A minibinder for SoxY, substitution by substitution

A cysteine near the end of the chain marks the site on this target, the thiosulfate oxidation carrier protein SoxY from Neomegalonema.

Target sequence: MLRTSSPPTDRLGGGRATRREALGGALALGALAAFGGGGAQAEETPRIGPATAEALAARGWSEAAFDPRLSLTLPEVVENGANAPVDLAMSDLPEGVFVKRLGLYAEANFTPEIAVYRFGPATGAPMRISARARLAESQTVLAVAELSDGSLLAADFPVKVAIGGCAG

Starting binder, 70 residues: MPKFEFDVTVKDSKGNPVTFKVELEINTKSFLLPPTRVYFEVDGLRYLLIFTFDQDGDKVTVKLKTIDLN

Co-folded model of the target and the binder:
Amino acid sequence: MLRTSSPPTDRLGGGRATRREALGGALALGALAAFGGGGAQAEETPRIGPATAEALAARGWSEAAFDPRLSLTLPEVVENGANAPVDLAMSDLPEGVFVKRLGLYAEANFTPEIAVYRFGPATGAPMRISARARLAESQTVLAVAELSDGSLLAADFPVKVAIGGCAG
Amino acid sequence: MPKFEFDVTVKDSKGNPVTFKVELEINTKSFLLPPTRVYFEVDGLRYLLIFTFDQDGDKVTVKLKTIDLN
């Protein structure tokens, strides 16, 4: 079950833990080396399951980290998962740097990798996309951008889906 | 995933043609084949690419339309 609440990063709140236990860790910070070490740390990396991790690795994107320059937005509640609007934008890039590739992932879909876009200097700076995707159920949607300077940026968005879309 | 590639030609601020490639790989089972919009600029001139997906049986066709926003 995917949750839209804040990550559970404050487990050391001096003596008042019970009042904060209701804070769901829906967007727990991704564990670096999680598949090998299992240590969950308060780092700014995406939380991903094994199928998504495999797809990202095939693209060379395993080291992507959250970065606010990449914006991923969906409605918080999508009534029909067969037709979920997705908005993507990139801001604050250095001069001469553009988004080279961008991948879109739905963690709970049967095949998480939804789309990969490839851009050039004109289309990747500024980059702005409006698209539609099928989401099988409530989940976190993930975007990963590979910049022309080699940087790997990530953004996610937890979405509630009332009627699941048929997604492969 | 199927790949779709297009050559896009627009004009720069001096009126000269500029051509670049756009590629899209999509999971056609995860897309509800709706239009996808990509905004871009050349020399401060604004353009919009609209990808339209059409399905006939097992065949998916992708068409691209370029719109001048200036």

That cysteine, C166, belongs to a site made largely of strands and loops. Every structure and change in binding described here is computed, and none is measured. All substitutions are in the binder, and each trial is compared with the current lead, initially the starting design.

1. Does N27V make the binder hold the target more tightly or more loosely? Neither; it is predicted to bind about as well. In this loop, valine keeps asparagine's contact and backbone hydrogen bond with the target's I114 and adds a contact with T111. The amide seems dispensable, but the lead stays unchanged.

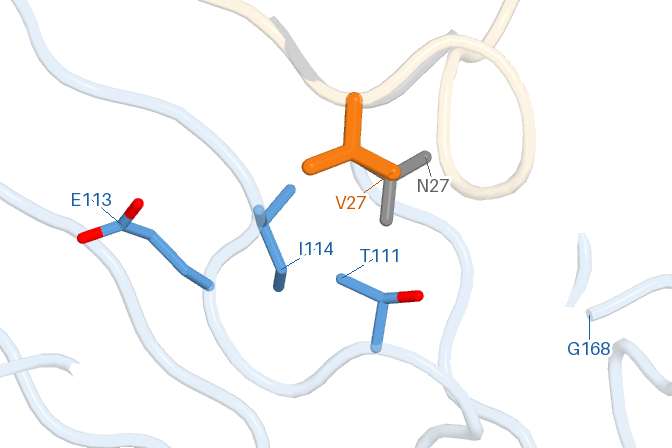
N27V near the target's T111, E113 and I114, with the old side chain gray, the new one orange and target residues blue. Here and below, any dashes link polar atoms that lie close in one sampled model; the text counts only contacts that most of the models share.

2. Imagine N27V together with V38Y: how would affinity compare? Predicted affinity is far lower, and no reliable binding arrangement emerges. Since N27V alone is neutral, tyrosine is the likely cause. V38, on the third strand, only grazes the target's F119, R128 and I129, yet there may be no room for a ring.

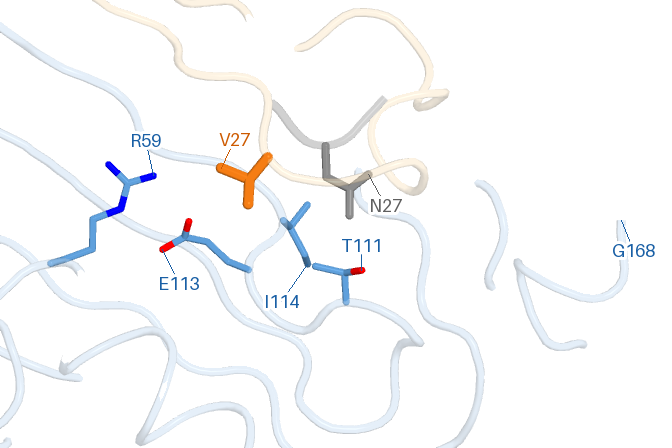
N27V in the double variant, with the target's T111, E113 and I114.

3. Does N27Q help or hurt? It helps predicted binding and becomes the current lead. The longer side chain meets the target's T111, while the contact and backbone bond with I114 go. The benefit may come from neighbors resettling: binder F31 gains contact with N109 and a backbone bond to R134, and T36 trades contact with A131 for a hydrogen bond to Y117.

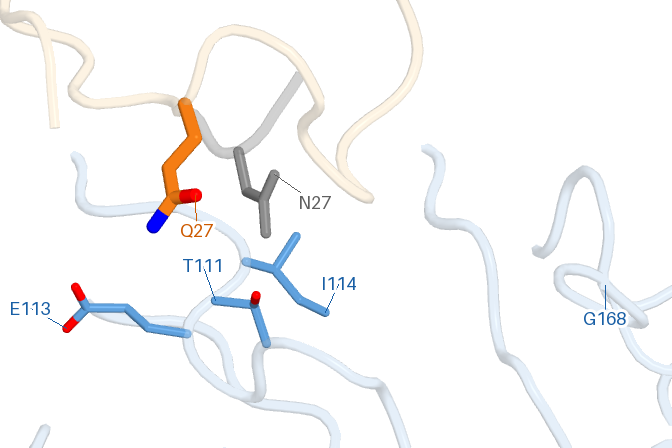
N27Q beside the target's T111, E113 and I114.

4. Do E23V and E25P improve binding? No, predicted binding is far worse, with no dependable docked structure. These second-strand glutamates form salt bridges with the target's R118 and R59, and backbone bonds with R118 and V116. Both charges vanish, and proline lacks the amide hydrogen used in strand pairing, so either substitution could be responsible.

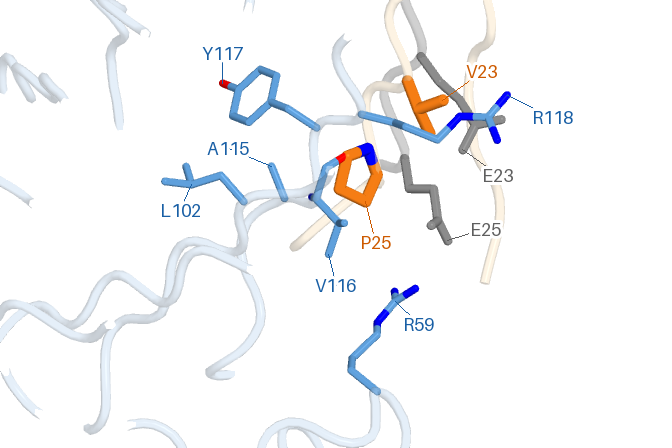
E23V and E25P laid onto the earlier pose, near the target's R59, V116 and R118.

5. Does S30G sacrifice binding strength? Yes, predicted strength falls. The loop serine only brushes the target's I114, and glycine makes no lasting contact. Neighboring binder F31 loses its hold on N109, I114 and R134, which suggests that added flexibility unsettles the loop, despite new contacts farther along the chain.

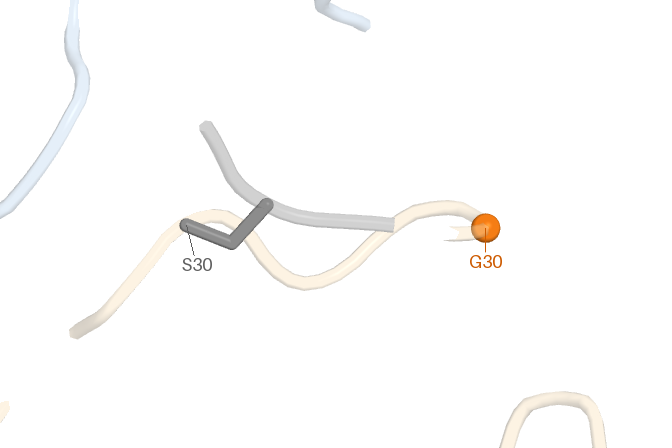
S30G with the old binder laid onto the new pose, no target residue lying close enough to draw.

6. With Q27L and L32I, is binding tighter or looser? Much looser, by prediction. Leucine 27 meets the target's E113 instead of T111. In the same loop, L32 rests against I114 and A115, whereas isoleucine finds no steady partner, and binder F31 loses N109 and R134. Branching nearer the backbone may distort the loop, though neither substitution is isolated.

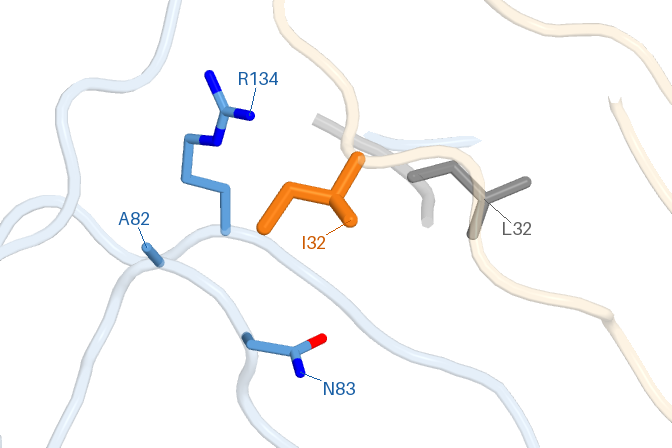
L32I with the old binder laid onto the new pose, near the target's A82, N83 and R134.

7. Suppose the lead carries L32W and F40H: how does affinity compare? It is computed to be far lower, and the binder cannot be placed with confidence. Tryptophan may crowd the spot L32 occupies by the target's I114 and A115. On the third strand, histidine may be too polar to replace F40 against A122 and T123.

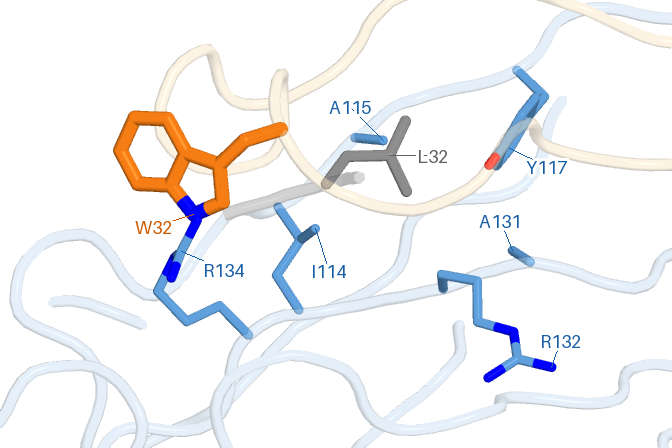
L32W laid onto the earlier pose, among the target's I114, A115, Y117 and R134.

8. Do Q27V and F31N help or hurt? Neither, in the prediction, so the Q27 lead stays. Valine restores the backbone bond to the target's I114. Asparagine 31 gives up the ring's contacts with N109 and F110, but keeps I114 and the backbone bond to R134, and reaches A167. Gains and losses may cancel in this loop.

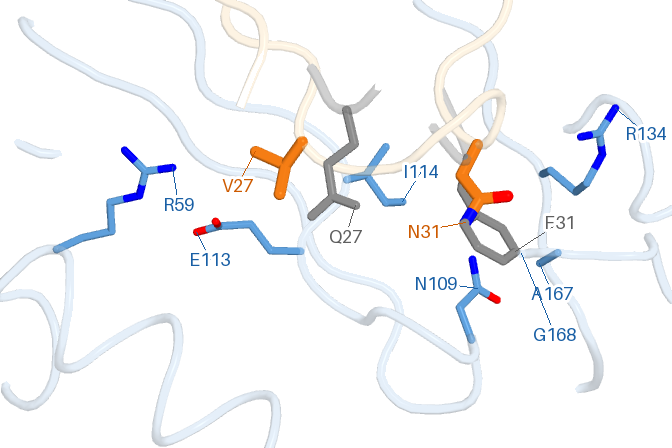
Q27V and F31N near the target's N109, I114, R134 and A167.

9. Do Q27N and L32P improve binding? Yes, predicted binding improves greatly, and this becomes the current lead. N27 regains its backbone bond to the target's I114, while proline leaves I114 and A115 for R132, A133 and R134. The binder shifts, bringing F20 against G120, V22 against F119 and K21 into a backbone bond with G120. Because Q27N merely restores the starting residue, L32P accounts for the gain over the start, perhaps by fixing the loop in a favorable bend.

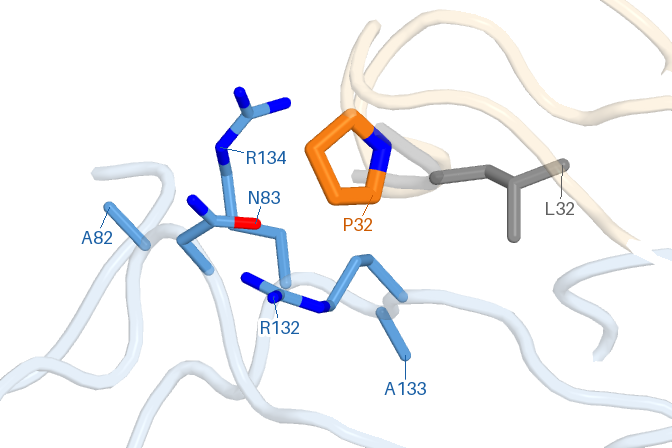
L32P with the old binder laid onto the new pose, beside the target's R132, A133 and R134.

10. Do M1R and V38L sacrifice strength? Yes, a great deal of predicted strength. At the binder's tip, arginine turns a contact with the target's E113 into a salt bridge but approaches the like-charged R59. Leucine 38 keeps F119 and reaches T123 but loses M127 and I129, and the binder's new contacts at F119 and G120 disappear. Repulsion, extra bulk or both may be responsible.

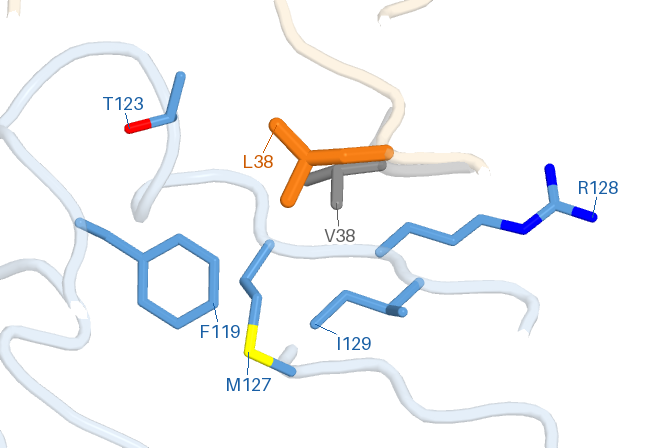
V38L among the target's F119, T123, M127 and I129.

11. Does V18D tighten or loosen binding? It loosens it sharply in the model. This second-strand valine hardly reaches the target's A122, and aspartate has no stable contact. Binder K21 loses its bond to G120, and V38 loses M127. The direct contacts explain little; aspartate, a poor strand former, may disturb the binder's own sheet.

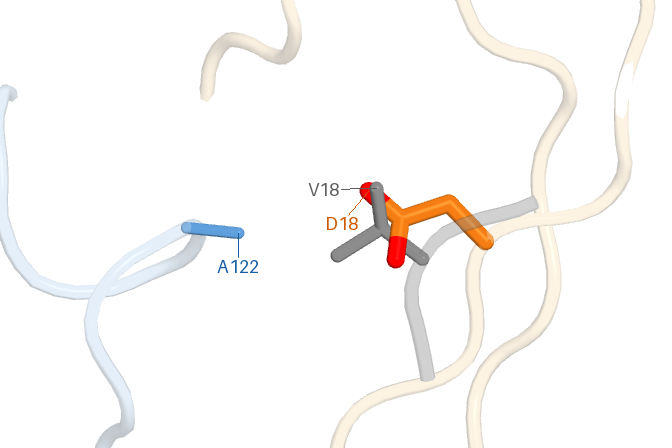
V18D near the target's A122.

12. Picture E23K with S30N: what happens to affinity? It is expected to be far lower. Lysine keeps the backbone bond to the target's R118 but replaces a salt bridge with a like charge, although binder E25 now pairs with R118. Asparagine 30 trades I114 and the R134 backbone bond for a hydrogen bond to N109. Contacts at F119 and G120 also go, and either substitution could contribute.

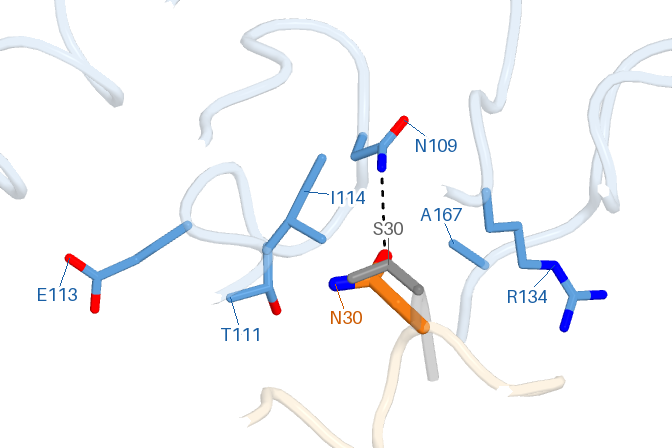
S30N near the target's N109, I114 and R134.

13. Does F20H help or hurt? It hurts predicted binding badly. This second-strand phenylalanine covers the target's G120, A122 and T123, while histidine retains only A122. Binder K21 and V22 lose G120 and F119 respectively. A larger, nonpolar ring seems to hold this end of the strand against the target loop.

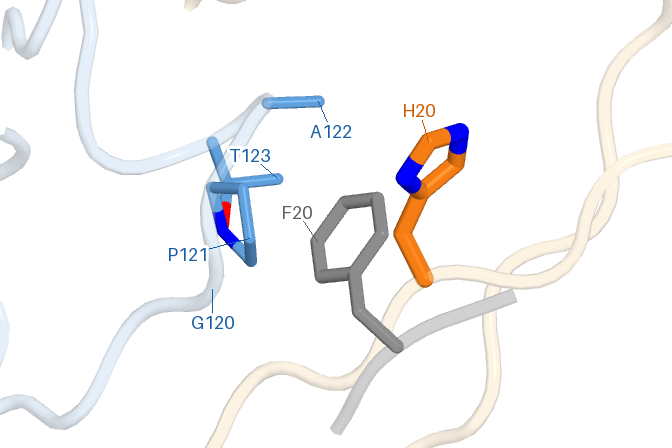
F20H beside the target's G120, A122 and T123.

14. Do P32I and R37K improve binding? No, it is modelled as far worse. Isoleucine just skims the target's R134, giving up proline's fit along R132 to R134, and contacts at F119 and G120 fade. Lysine keeps the third strand's backbone bond to S130. Losing proline is the likelier cause, though it is not tested alone here.

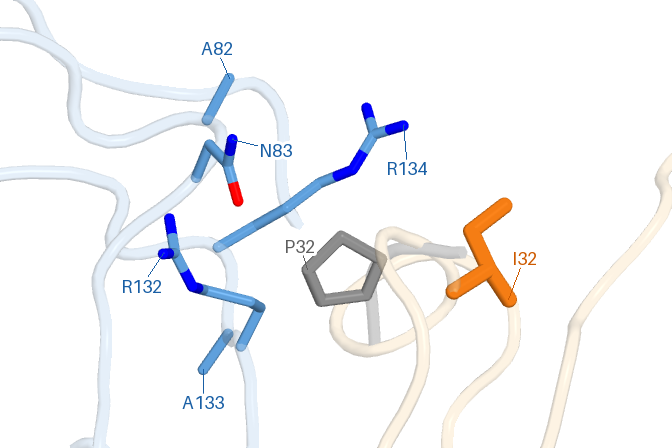
P32I near the target's R132, A133 and R134.

15. Do P34K and T66I sacrifice strength? No, predicted strength improves, and the pair becomes the current lead. The loop lysine keeps proline's contact with the target's R132 and also reaches N83, while binder E41 gains a backbone bond to G124. Position 66, on the fifth strand, has no steady target contact either way. Lysine's reach may help, but so might isoleucine's preference for strands.

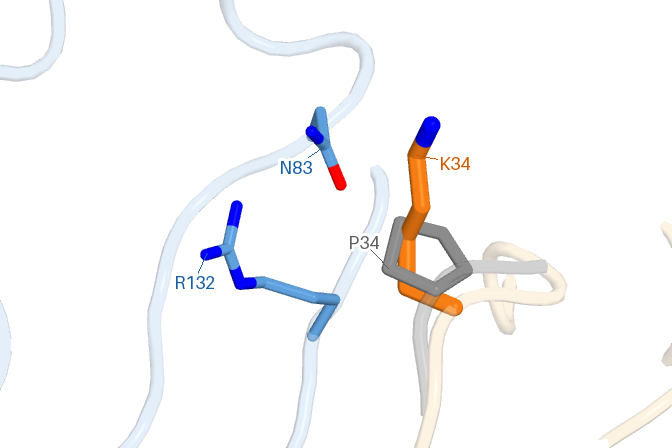
P34K beside the target's N83 and R132.

16. With L24T and V38R, is the hold tighter or looser? Far looser in the prediction, which yields no trustworthy complex. Threonine shortens the second-strand side chain lying against the target's Y117. Arginine puts a long, charged group where V38 meets the nonpolar F119, M127 and I129. Either could spoil the fit.

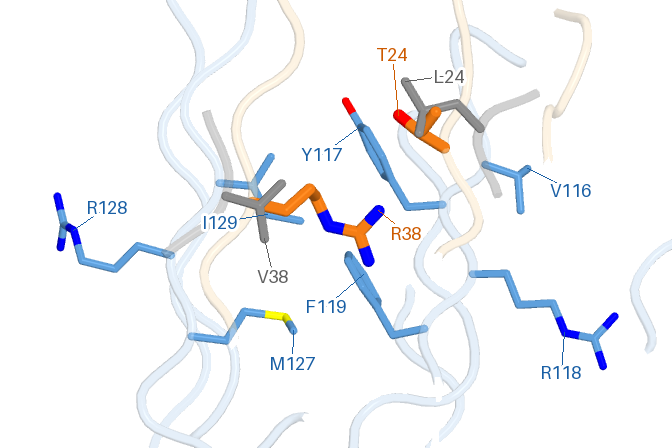
L24T and V38R laid onto the earlier pose, near the target's Y117, F119, M127 and I129.

17. Consider S30L with K34Q: how does affinity compare? Predicted affinity is lower. Leucine keeps the backbone bond to the target's R134 but moves from I114 to T111. Glutamine keeps R132 and loses N83, which binder P32 picks up, while K29 loses G168. The loop appears to fit less well, with the cause unresolved between the two.

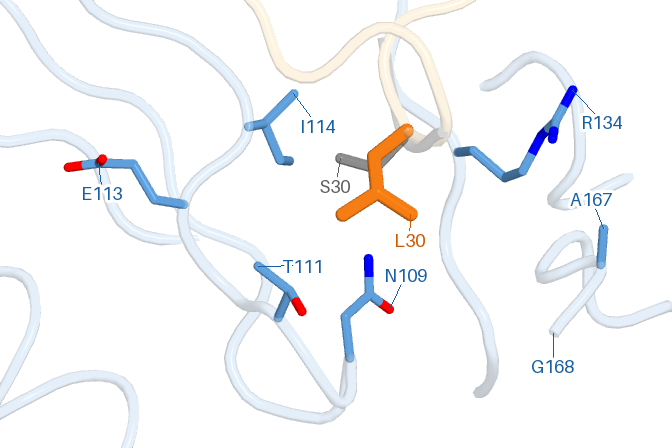
S30L near the target's T111, I114 and R134.

The best design overall comes from trial 15. It differs from the start by L32P, P34K and T66I, and is predicted to bind far better, with a confidently modelled interface.

Final binder: MPKFEFDVTVKDSKGNPVTFKVELEINTKSFPLKPTRVYFEVDGLRYLLIFTFDQDGDKVTVKLKIIDLN

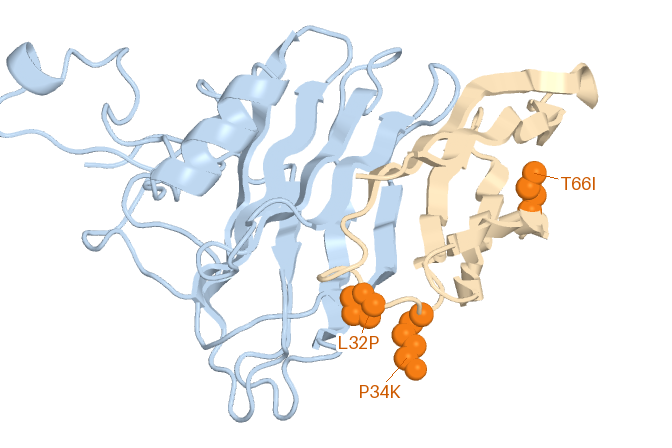
The final complex, with the target pale blue, the binder pale orange and side chains that differ from the start as orange spheres.

The predictions favor a binder that pairs its backbone with two target stretches: positions 21 to 27 along G120 to I114, and 37 to 41 along S130 to G124. Nonpolar side chains fill in around them, with phenylalanine at 20 against G120, A122 and T123, leucine at 24 against Y117, and compact valine at 38 among F119, M127 and I129. Glutamates at 23 and 25 suit the target's R118 and R59.

In the connecting loop, the predictions favor proline at 32 against R132 to R134, serine at 30, and lysine at 34 accompanied by I66. Position 27 is more forgiving. They disfavor aspartate at 18, histidine at 20 and glycine at 30. On evidence from paired substitutions, they also argue against larger residues at 38, proline in the paired strand at 25, and positive charges facing R59 or R118.